The target is a peptidase M15B domain-containing protein from Micrococcales, and the sequence here may represent just one domain. The site lies toward its C-terminal end, where nonpolar side chains from short helices form a patch bordered by loops and charged residues.

Target sequence: MNKSRALKPPAFVPPSLRFANVTYVNRQPSVPAVATALEQMFAAGKAEAGLDFSVQSAYRSYDSQVRVYNDDVAQNGVAYADTDTARPGHSEHQTGLAVDISAVPARCSLDACFAQTPQGVWLAANAYRFGFLLRYPADKVAVTGFTFEPWHFRYVGTALAAELRAKRITTLEEFFGVPGGTQYR

Starting minibinder, 69 residues: MSEEERKKKEIKERVEEILAEIVLRLKGSENFDEYLEQIKKTLEKFGLDPEEYMKKLDEVYEELKKEFE

A model of the two together, with the target as the first chain:
């Protein structure tokens, strides 16, 4: 079972989910380790900087992603949908390991200007402490194939997050030496 | 096991899981074949047999594709 789990990435079959005890825009669960990390990170931002955060989105169910993708295909065709909507099984939110974070009170939700809010600034500097990577940085579009998403954080665990920070590596693509930037996106 | 060894093991396990996710995402792209040699080199870098690992990921990918077609 453990070897089988290592060969089936969590993105397709999250083993369990729970709701973090935090503020939500959309009440969505995460993998338990992520939920714990969110609680710790939000508490630290409050204690250290007086900042309040909310979960904008977290786990997107496989069925929800199917509906979102199929609606985009029905409206715009496959070629267009593949430019702006992850296919089912390919969205990081389907792993239960990705979260979109917003400020409280709401400001710049799901928008590049989030990076200039106090919340966006604090998260960019500190999320690694809690095992999160800012997944799609502004200066790495050619590497990741995604535009800047200052609200989107991917849990990679505290050990890997610390390693990435220490080596000043800001993308998974660079860390693994794999190509990013596909037509799919 | 030392603390350093435990962190290295944790990193390797996380790396294996994340790399599988990345490869499965790339298999959905129109240009996947152009990246295959780099993916194989990366798998070797992390101590994974490229042909065996890719075969298992192909099985996962095809199973997921069936569920959504």
């Amino acid at each position: 079972m453990n070897k089988s789990r290592a060969l089936k990435p969590p993105a397709f079959v999250p083993p369990s989910l729970r709701f973090a005890n935090v503020t939500y825009v959309n009440r969505q669960p995460s993998v338990p380790a992520v939920a714990t990390a969110l609680e710790q990170m939000f508490a630290a931002g409050k204690a250290e900087a007086g900042l309040d955060f909310s979960v904008q989105s977290a786990y997107r169910s496989y069925d929800s992603q199917v509906r979102v993708y199929n609606d985009d295909v029905a409206q715009n065709g496959v070629a267009y949908a593949d430019t702006d909507t992850a296919r089912p099984g390919h969205s990081e939110h389907q792993t239960g390991l990705a979260v979109d974070i917003s400020a409280v009170p709401a400001r710049c939700s799901l928008d590049a200007c989030f990076a200039q809010t106090p919340q966006g600034v604090w998260l960019a500097a500190n999320a690694y402490r809690f095992g999160f990577l800012l997944r799609y940085p502004a200066d790495k579009v050619a590497v990741t194939g995604f535009t800047f998403e200052p609200w989107h954080f991917r849990y990679v665990g505290t050990a890997l997050a610390a390693e990435l920070r220490a080596k000043r590596i800001t993308t998974l693509e660079e860390f693994f030496g794999v190509p990013g930037g596909t037509q799919y996106r | 096991m030392s603390e350093e060894e435990r962190k290295k093991k944790e990193i390797k396990e996380r790396v294996e899981e994340i790399l599988a996710e990345i490869v499965l995402r790339l298999k959905g792209s129109e240009n996947f074949d152009e990246y295959l040699e780099q993916i194989k080199k990366t798998l070797e870098k992390f101590g994974l047999d490229p042909e065996e690992y890719m075969k298992k990921l192909d099985e996962v990918y095809e199973e997921l594709k069936k569920e959504f077609e």

At the outset, binder helix 1 lays I11, V15, I18, L19 and I22 across target V156, A159, L160, F175 and F176, while helix 2 follows the target from F175 to P179. All structures and outcomes here are computed, with effects inferred by comparing predicted interfaces rather than measured.

Round 1 tries E10->I + R14->N + V15->T on helix 1. Binder E10 rests on target A159, R14 lies against V156 and L160 and hydrogen-bonds to the V156 backbone, and V15 touches F175 and F176. The variant ranks worse than the start. It has no reliable pose, though shortening R14 and putting a hydroxyl against aromatic rings are both plausible costs.

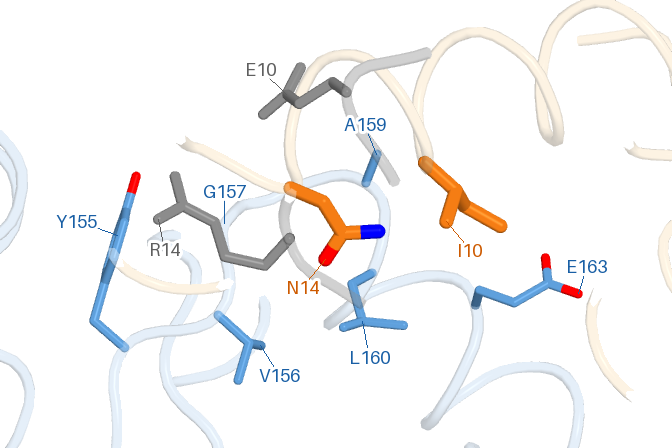
R14->N and E10->I near target V156, A159 and L160, with old side chains gray, new ones orange and target residues blue. In every panel, a dashed line is a polar contact in that particular model; the description keeps to bonds found in a majority of the models.

Round 2 makes E21->D + L24->E. Binder E21 forms a salt bridge with target R154, whereas L24 has no lasting partner. The pair is predicted to be deleterious. The docking is uncertain; aspartate keeps the charge but may be too short to reach the arginine.

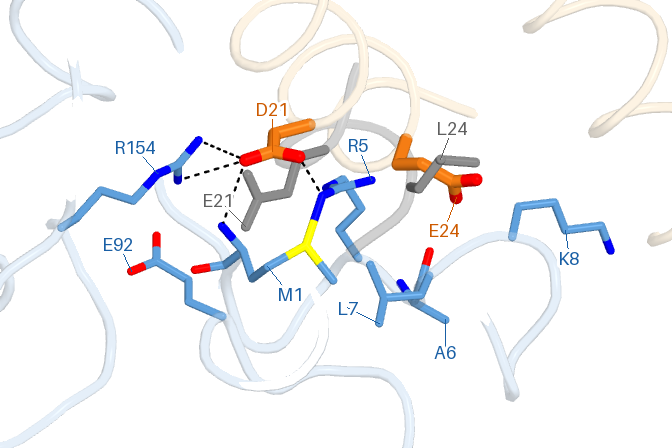
E21->D and L24->E with target R5, K8, E92 and R154.

In round 3, E21->R + R25->L replaces that same glutamate and an arginine that grazes target H90, S91 and E92. This ranks worse. No dependable pose emerges, but a positive charge facing target R154 could turn attraction into repulsion.

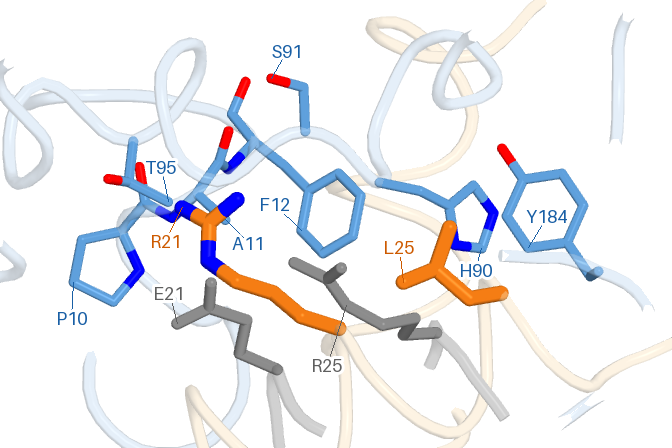
R25->L and E21->R, overlaid on the earlier pose, near target F12, H90 and S91.

Round 4 tests L24->M + R25->Y, changing the binder's unengaged leucine and the arginine at the edge of target H90 to E92. The mutations are predicted to weaken binding. The variant cannot be placed reliably, and the sparse original contacts do not explain the loss.

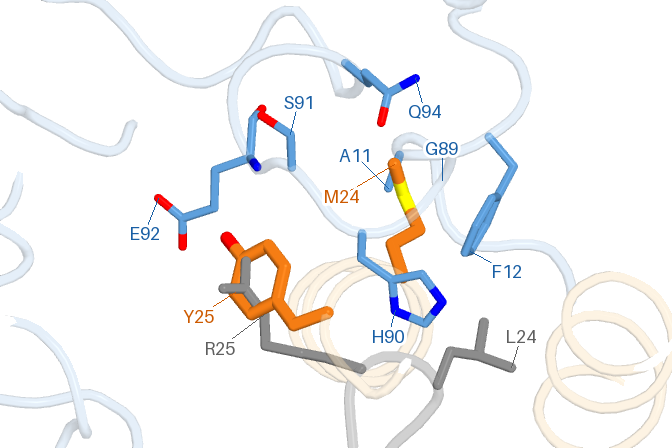
R25->Y and L24->M, superposed on the earlier pose, beside target H90, S91 and E92.

Round 5 brings Y35->F + E67->A. Binder Y35, on helix 2, leans on target P179, while E67 on helix 3 has no regular contact. The result ranks worse, leaving the start as the working design. The pose is unresolved, so the cost could lie in the missing hydroxyl or in an effect on the binder's own fold.

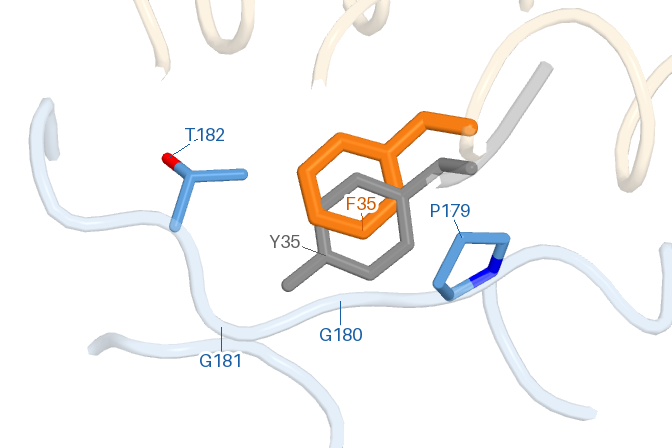
Y35->F, laid onto the earlier pose, beside target P179 to T182.

Round 6 combines I11->S + E21->M + L26->E. Binder I11 sits against target A159, L160 and E163, E21 pairs with R154, and L26 makes no consistent contact. The prediction is deleterious. There is no trustworthy pose, but giving up both nonpolar bulk and a salt bridge is a likely explanation.

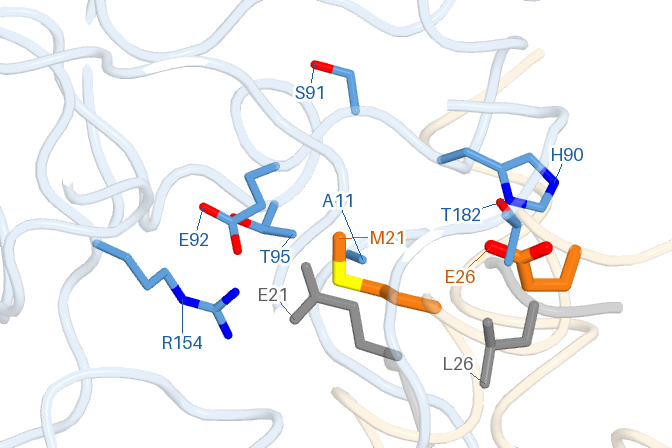
E21->M and L26->E, overlaid on the earlier pose, with target H90, E92 and R154.

Round 7 tries R25->Q + T42->N. Binder R25 skims target H90 to E92, and T42 on helix 2 touches F176 and hydrogen-bonds to its backbone. The variant ranks far better and becomes the working design. The binder shifts: N42 hydrogen-bonds to the backbone of target E174 and F175 while still touching F176, Q25 brushes T182, and binder F46 gains contact with I169. The asparagine amide probably suits the exposed backbone at the end of this target helix, although neither mutation is tested alone.

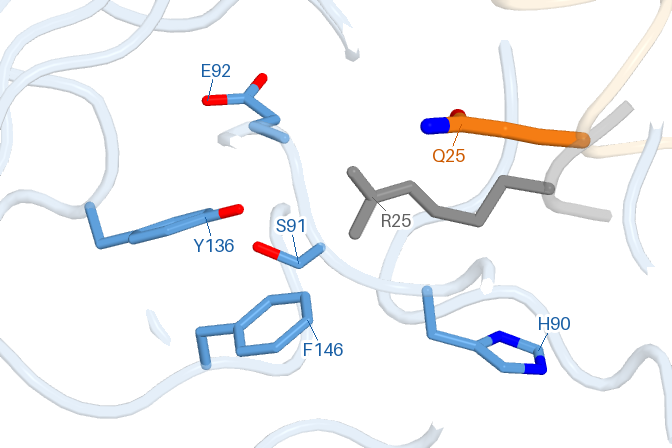
R25->Q with target H90, S91, E92, Y136 and F146.

Round 8 makes K27->Y + N42->I. Binder K27, in a loop, lightly touches target S4 and K8, and N42 holds the backbone of E174 and F175. Binding is predicted to weaken sharply. No pose is well defined, but isoleucine's side chain cannot hydrogen-bond, which fits an important polar role for position 42.

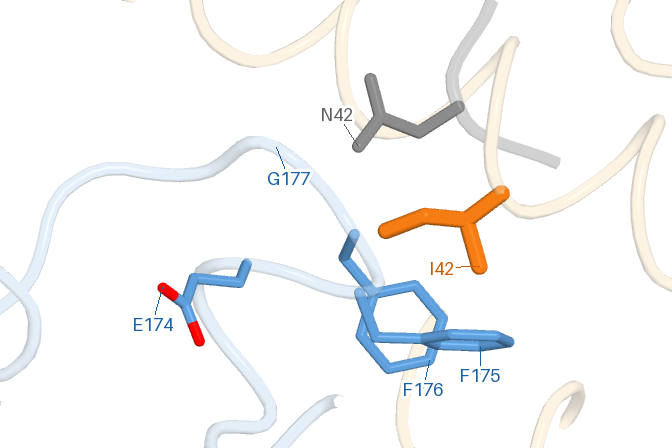
N42->I, superposed on the earlier pose, against target E174 to G177.

In round 9 the mutations are V15->A + L24->H + Y35->V. Binder V15 contacts target F176, Y35 covers P179, and L24 remains unengaged. This ranks far worse than the working design. The placement is uncertain; smaller side chains at 15 and 35 probably strip packing from both helices at once.

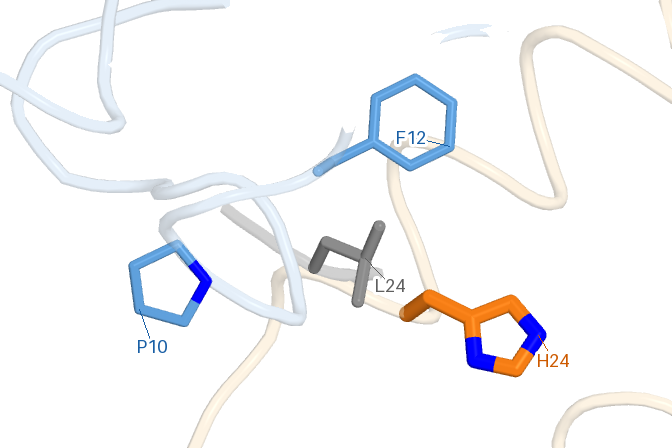
L24->H near target P10 and F12.

Round 10 tests K7->F + I18->V. Binder K7 lies on target A159, and I18 nestles among V156, L172 and F176. The pair is predicted to be strongly deleterious. With no reliable pose the cause is unclear, though valine might underfill the patch in this particular design.

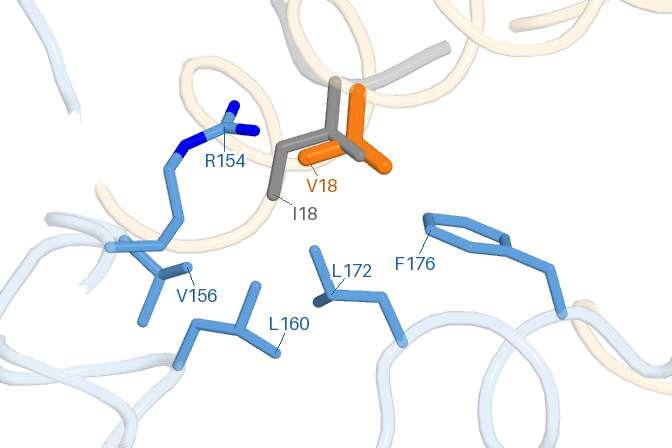
I18->V among target V156, L160, L172 and F176.

Round 11 brings I11->L + R14->Q + V15->I. In the working design, I11 touches target A159 and L160, R14 touches V156, and V15 touches F176. The set is predicted to strengthen binding and is carried forward. The pose moves again, with L11 also reaching target E163 and I15 spanning L160, F175 and F176. Binder Q14 lies against G157 and A159 and hydrogen-bonds to the backbone of A159 and L160. Elsewhere, binder I18 gains target L160 and Q25 meets and hydrogen-bonds to target R5, while binder K7 leaves A159. Fuller packing and new backbone bonds probably contribute together.

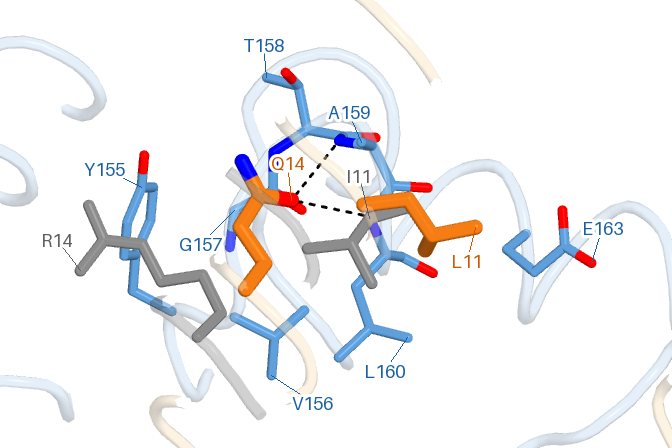
R14->Q and I11->L with target V156, G157, A159, L160 and E163.

Round 12 combines E10->S + L11->R + K27->R. Binder L11 covers target A159, L160 and E163, whereas E10 only grazes T158 and A159, and K27 grazes target K8. The variant ranks worse. R11 forms a salt bridge with target E163 but loses A159 and L160, and S10 and R27 stay peripheral. The charge pair seems a poor exchange for nonpolar packing.

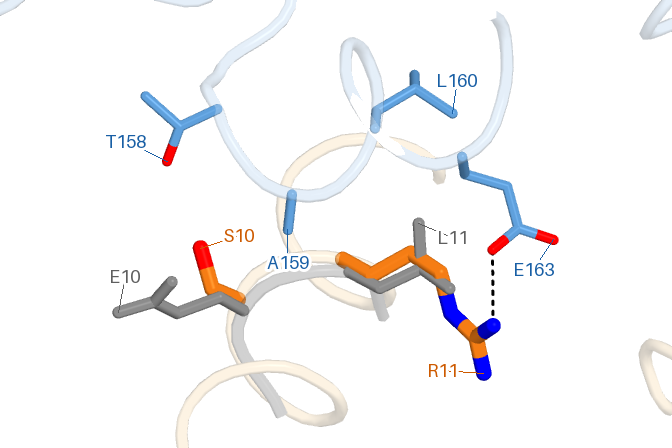
L11->R and E10->S beside target T158, A159, L160 and E163.

Round 13 tries I18->V + K45->E. Binder I18 now contacts target V156, L160, L172 and F176, and K45 on helix 2 has no stable partner. The prediction is neutral, and the working design stands. V18 keeps the same neighbours, E45 stays free, and binder I39 picks up target F176. Valine thus appears adequate here, so the loss in round 10 may depend on the earlier sequence and pose or on the pairing of mutations.

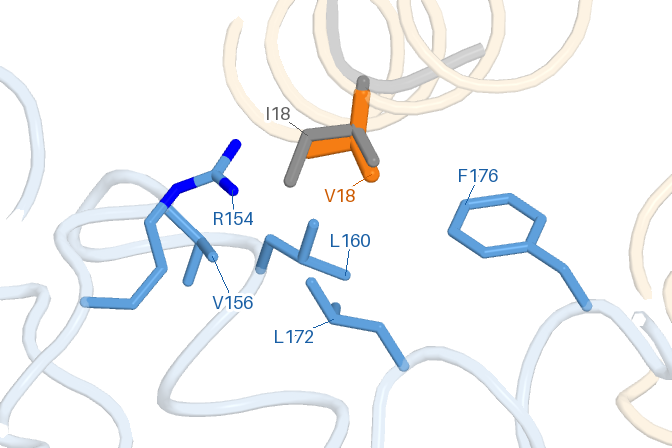
I18->V with target R154, V156, L160, L172 and F176.

Round 14 makes K7->F + K27->F, replacing binder lysines that only brush target A159 and K8, respectively. This ranks better and becomes the working design. F7 settles on target A159, and F27 makes a backbone hydrogen bond with target K8. The ring at 7 plausibly extends the nonpolar interface, while the one at 27 may help position the loop; their shares cannot be separated. F7 also appears in round 10, so its value may depend on context.

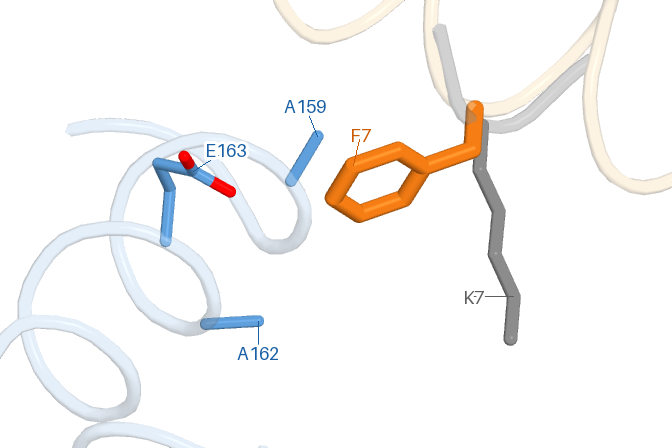
K7->F beside target A159, A162 and E163.

Round 15 tests S29->A + F46->Y. Binder S29 is a loop residue with no persistent target contact, and F46 rests against target K167, I169 and F175. The ranking is essentially unchanged, and neither mutation is kept. Y46 retains those partners, though binder I18 loses target V156 and L26 loses target R5. Either aromatic ring seems able to cover this edge.

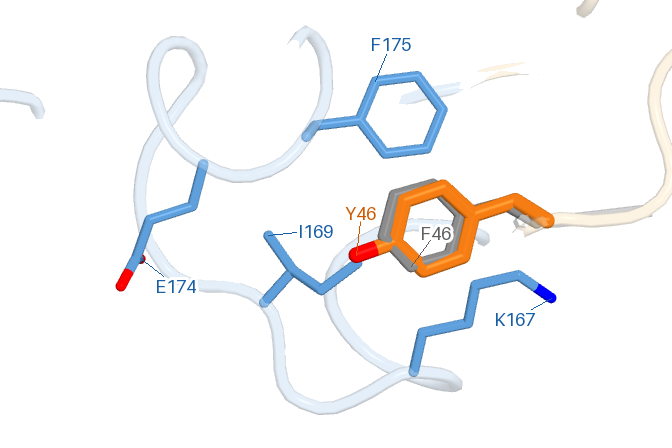
F46->Y with target K167, I169, E174 and F175.

Round 16 pairs F27->R + F46->Y. Binder F27 has its backbone bond to target K8, and F46 lies on K167, I169 and F175. Together the mutations are predicted to weaken binding. R27 only skims target K8, while Y46 keeps its packing and adds a backbone hydrogen bond with K167, and binder E21 no longer sits close to the like-charged target E92. Since tyrosine is tolerated in round 15, the change at 27 is the likelier cause.

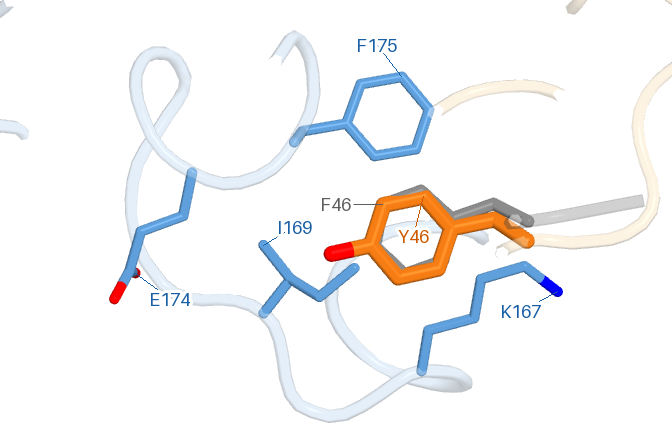
F46->Y against target K167, I169, E174 and F175.

Round 17 brings S29->A + K45->E, at binder positions that do not regularly meet the target. The pair is predicted to be neutral and is not retained. Neither new side chain engages the target, which probably explains the indifference.

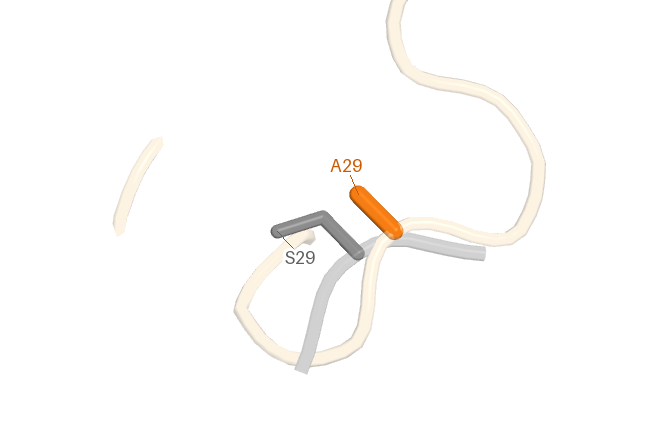
S29->A, with no target residue near enough to be drawn.

The best design overall is the one from round 14, which ranks far better than the start and has a confidently predicted interface. It carries K7->F + I11->L + R14->Q + V15->I + R25->Q + K27->F + T42->N.

Final sequence: MSEEERFKKELKEQIEEILAEIVLQLFGSENFDEYLEQIKKNLEKFGLDPEEYMKKLDEVYEELKKEFE

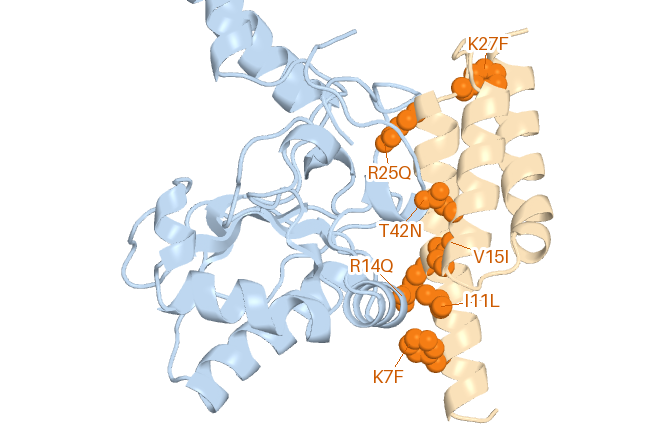
The whole final complex, with the target pale blue, the binder pale orange and side chains that differ from the start as orange spheres.

For this target, the predictions favor a continuous nonpolar stripe on binder helix 1. F7 and L11 cover the region around target A159, and aliphatic side chains at 15, 18, 19 and 22 surround target F176, with valine tolerated at 18 in the later pose. On helix 2, they favor keeping Y35 against target P179 and an aromatic ring at 46 against K167, I169 and F175.

Around that core, the predictions favor neutral amides that can hydrogen-bond: binder N42 to the target backbone at E174 and F175, Q14 to the backbone at A159 and L160, and Q25 to target R5. They also favor keeping binder E21 opposite target R154, and phenylalanine over lysine or arginine at 27, while positions 29 and 45 accept the substitutions tried. The changes to avoid are polar or charged residues at 11, small or polar ones at 15, replacement of E21 or Y35, and a nonpolar residue at 42. Because the mutations always come in groups, each of these single-position preferences remains an inference.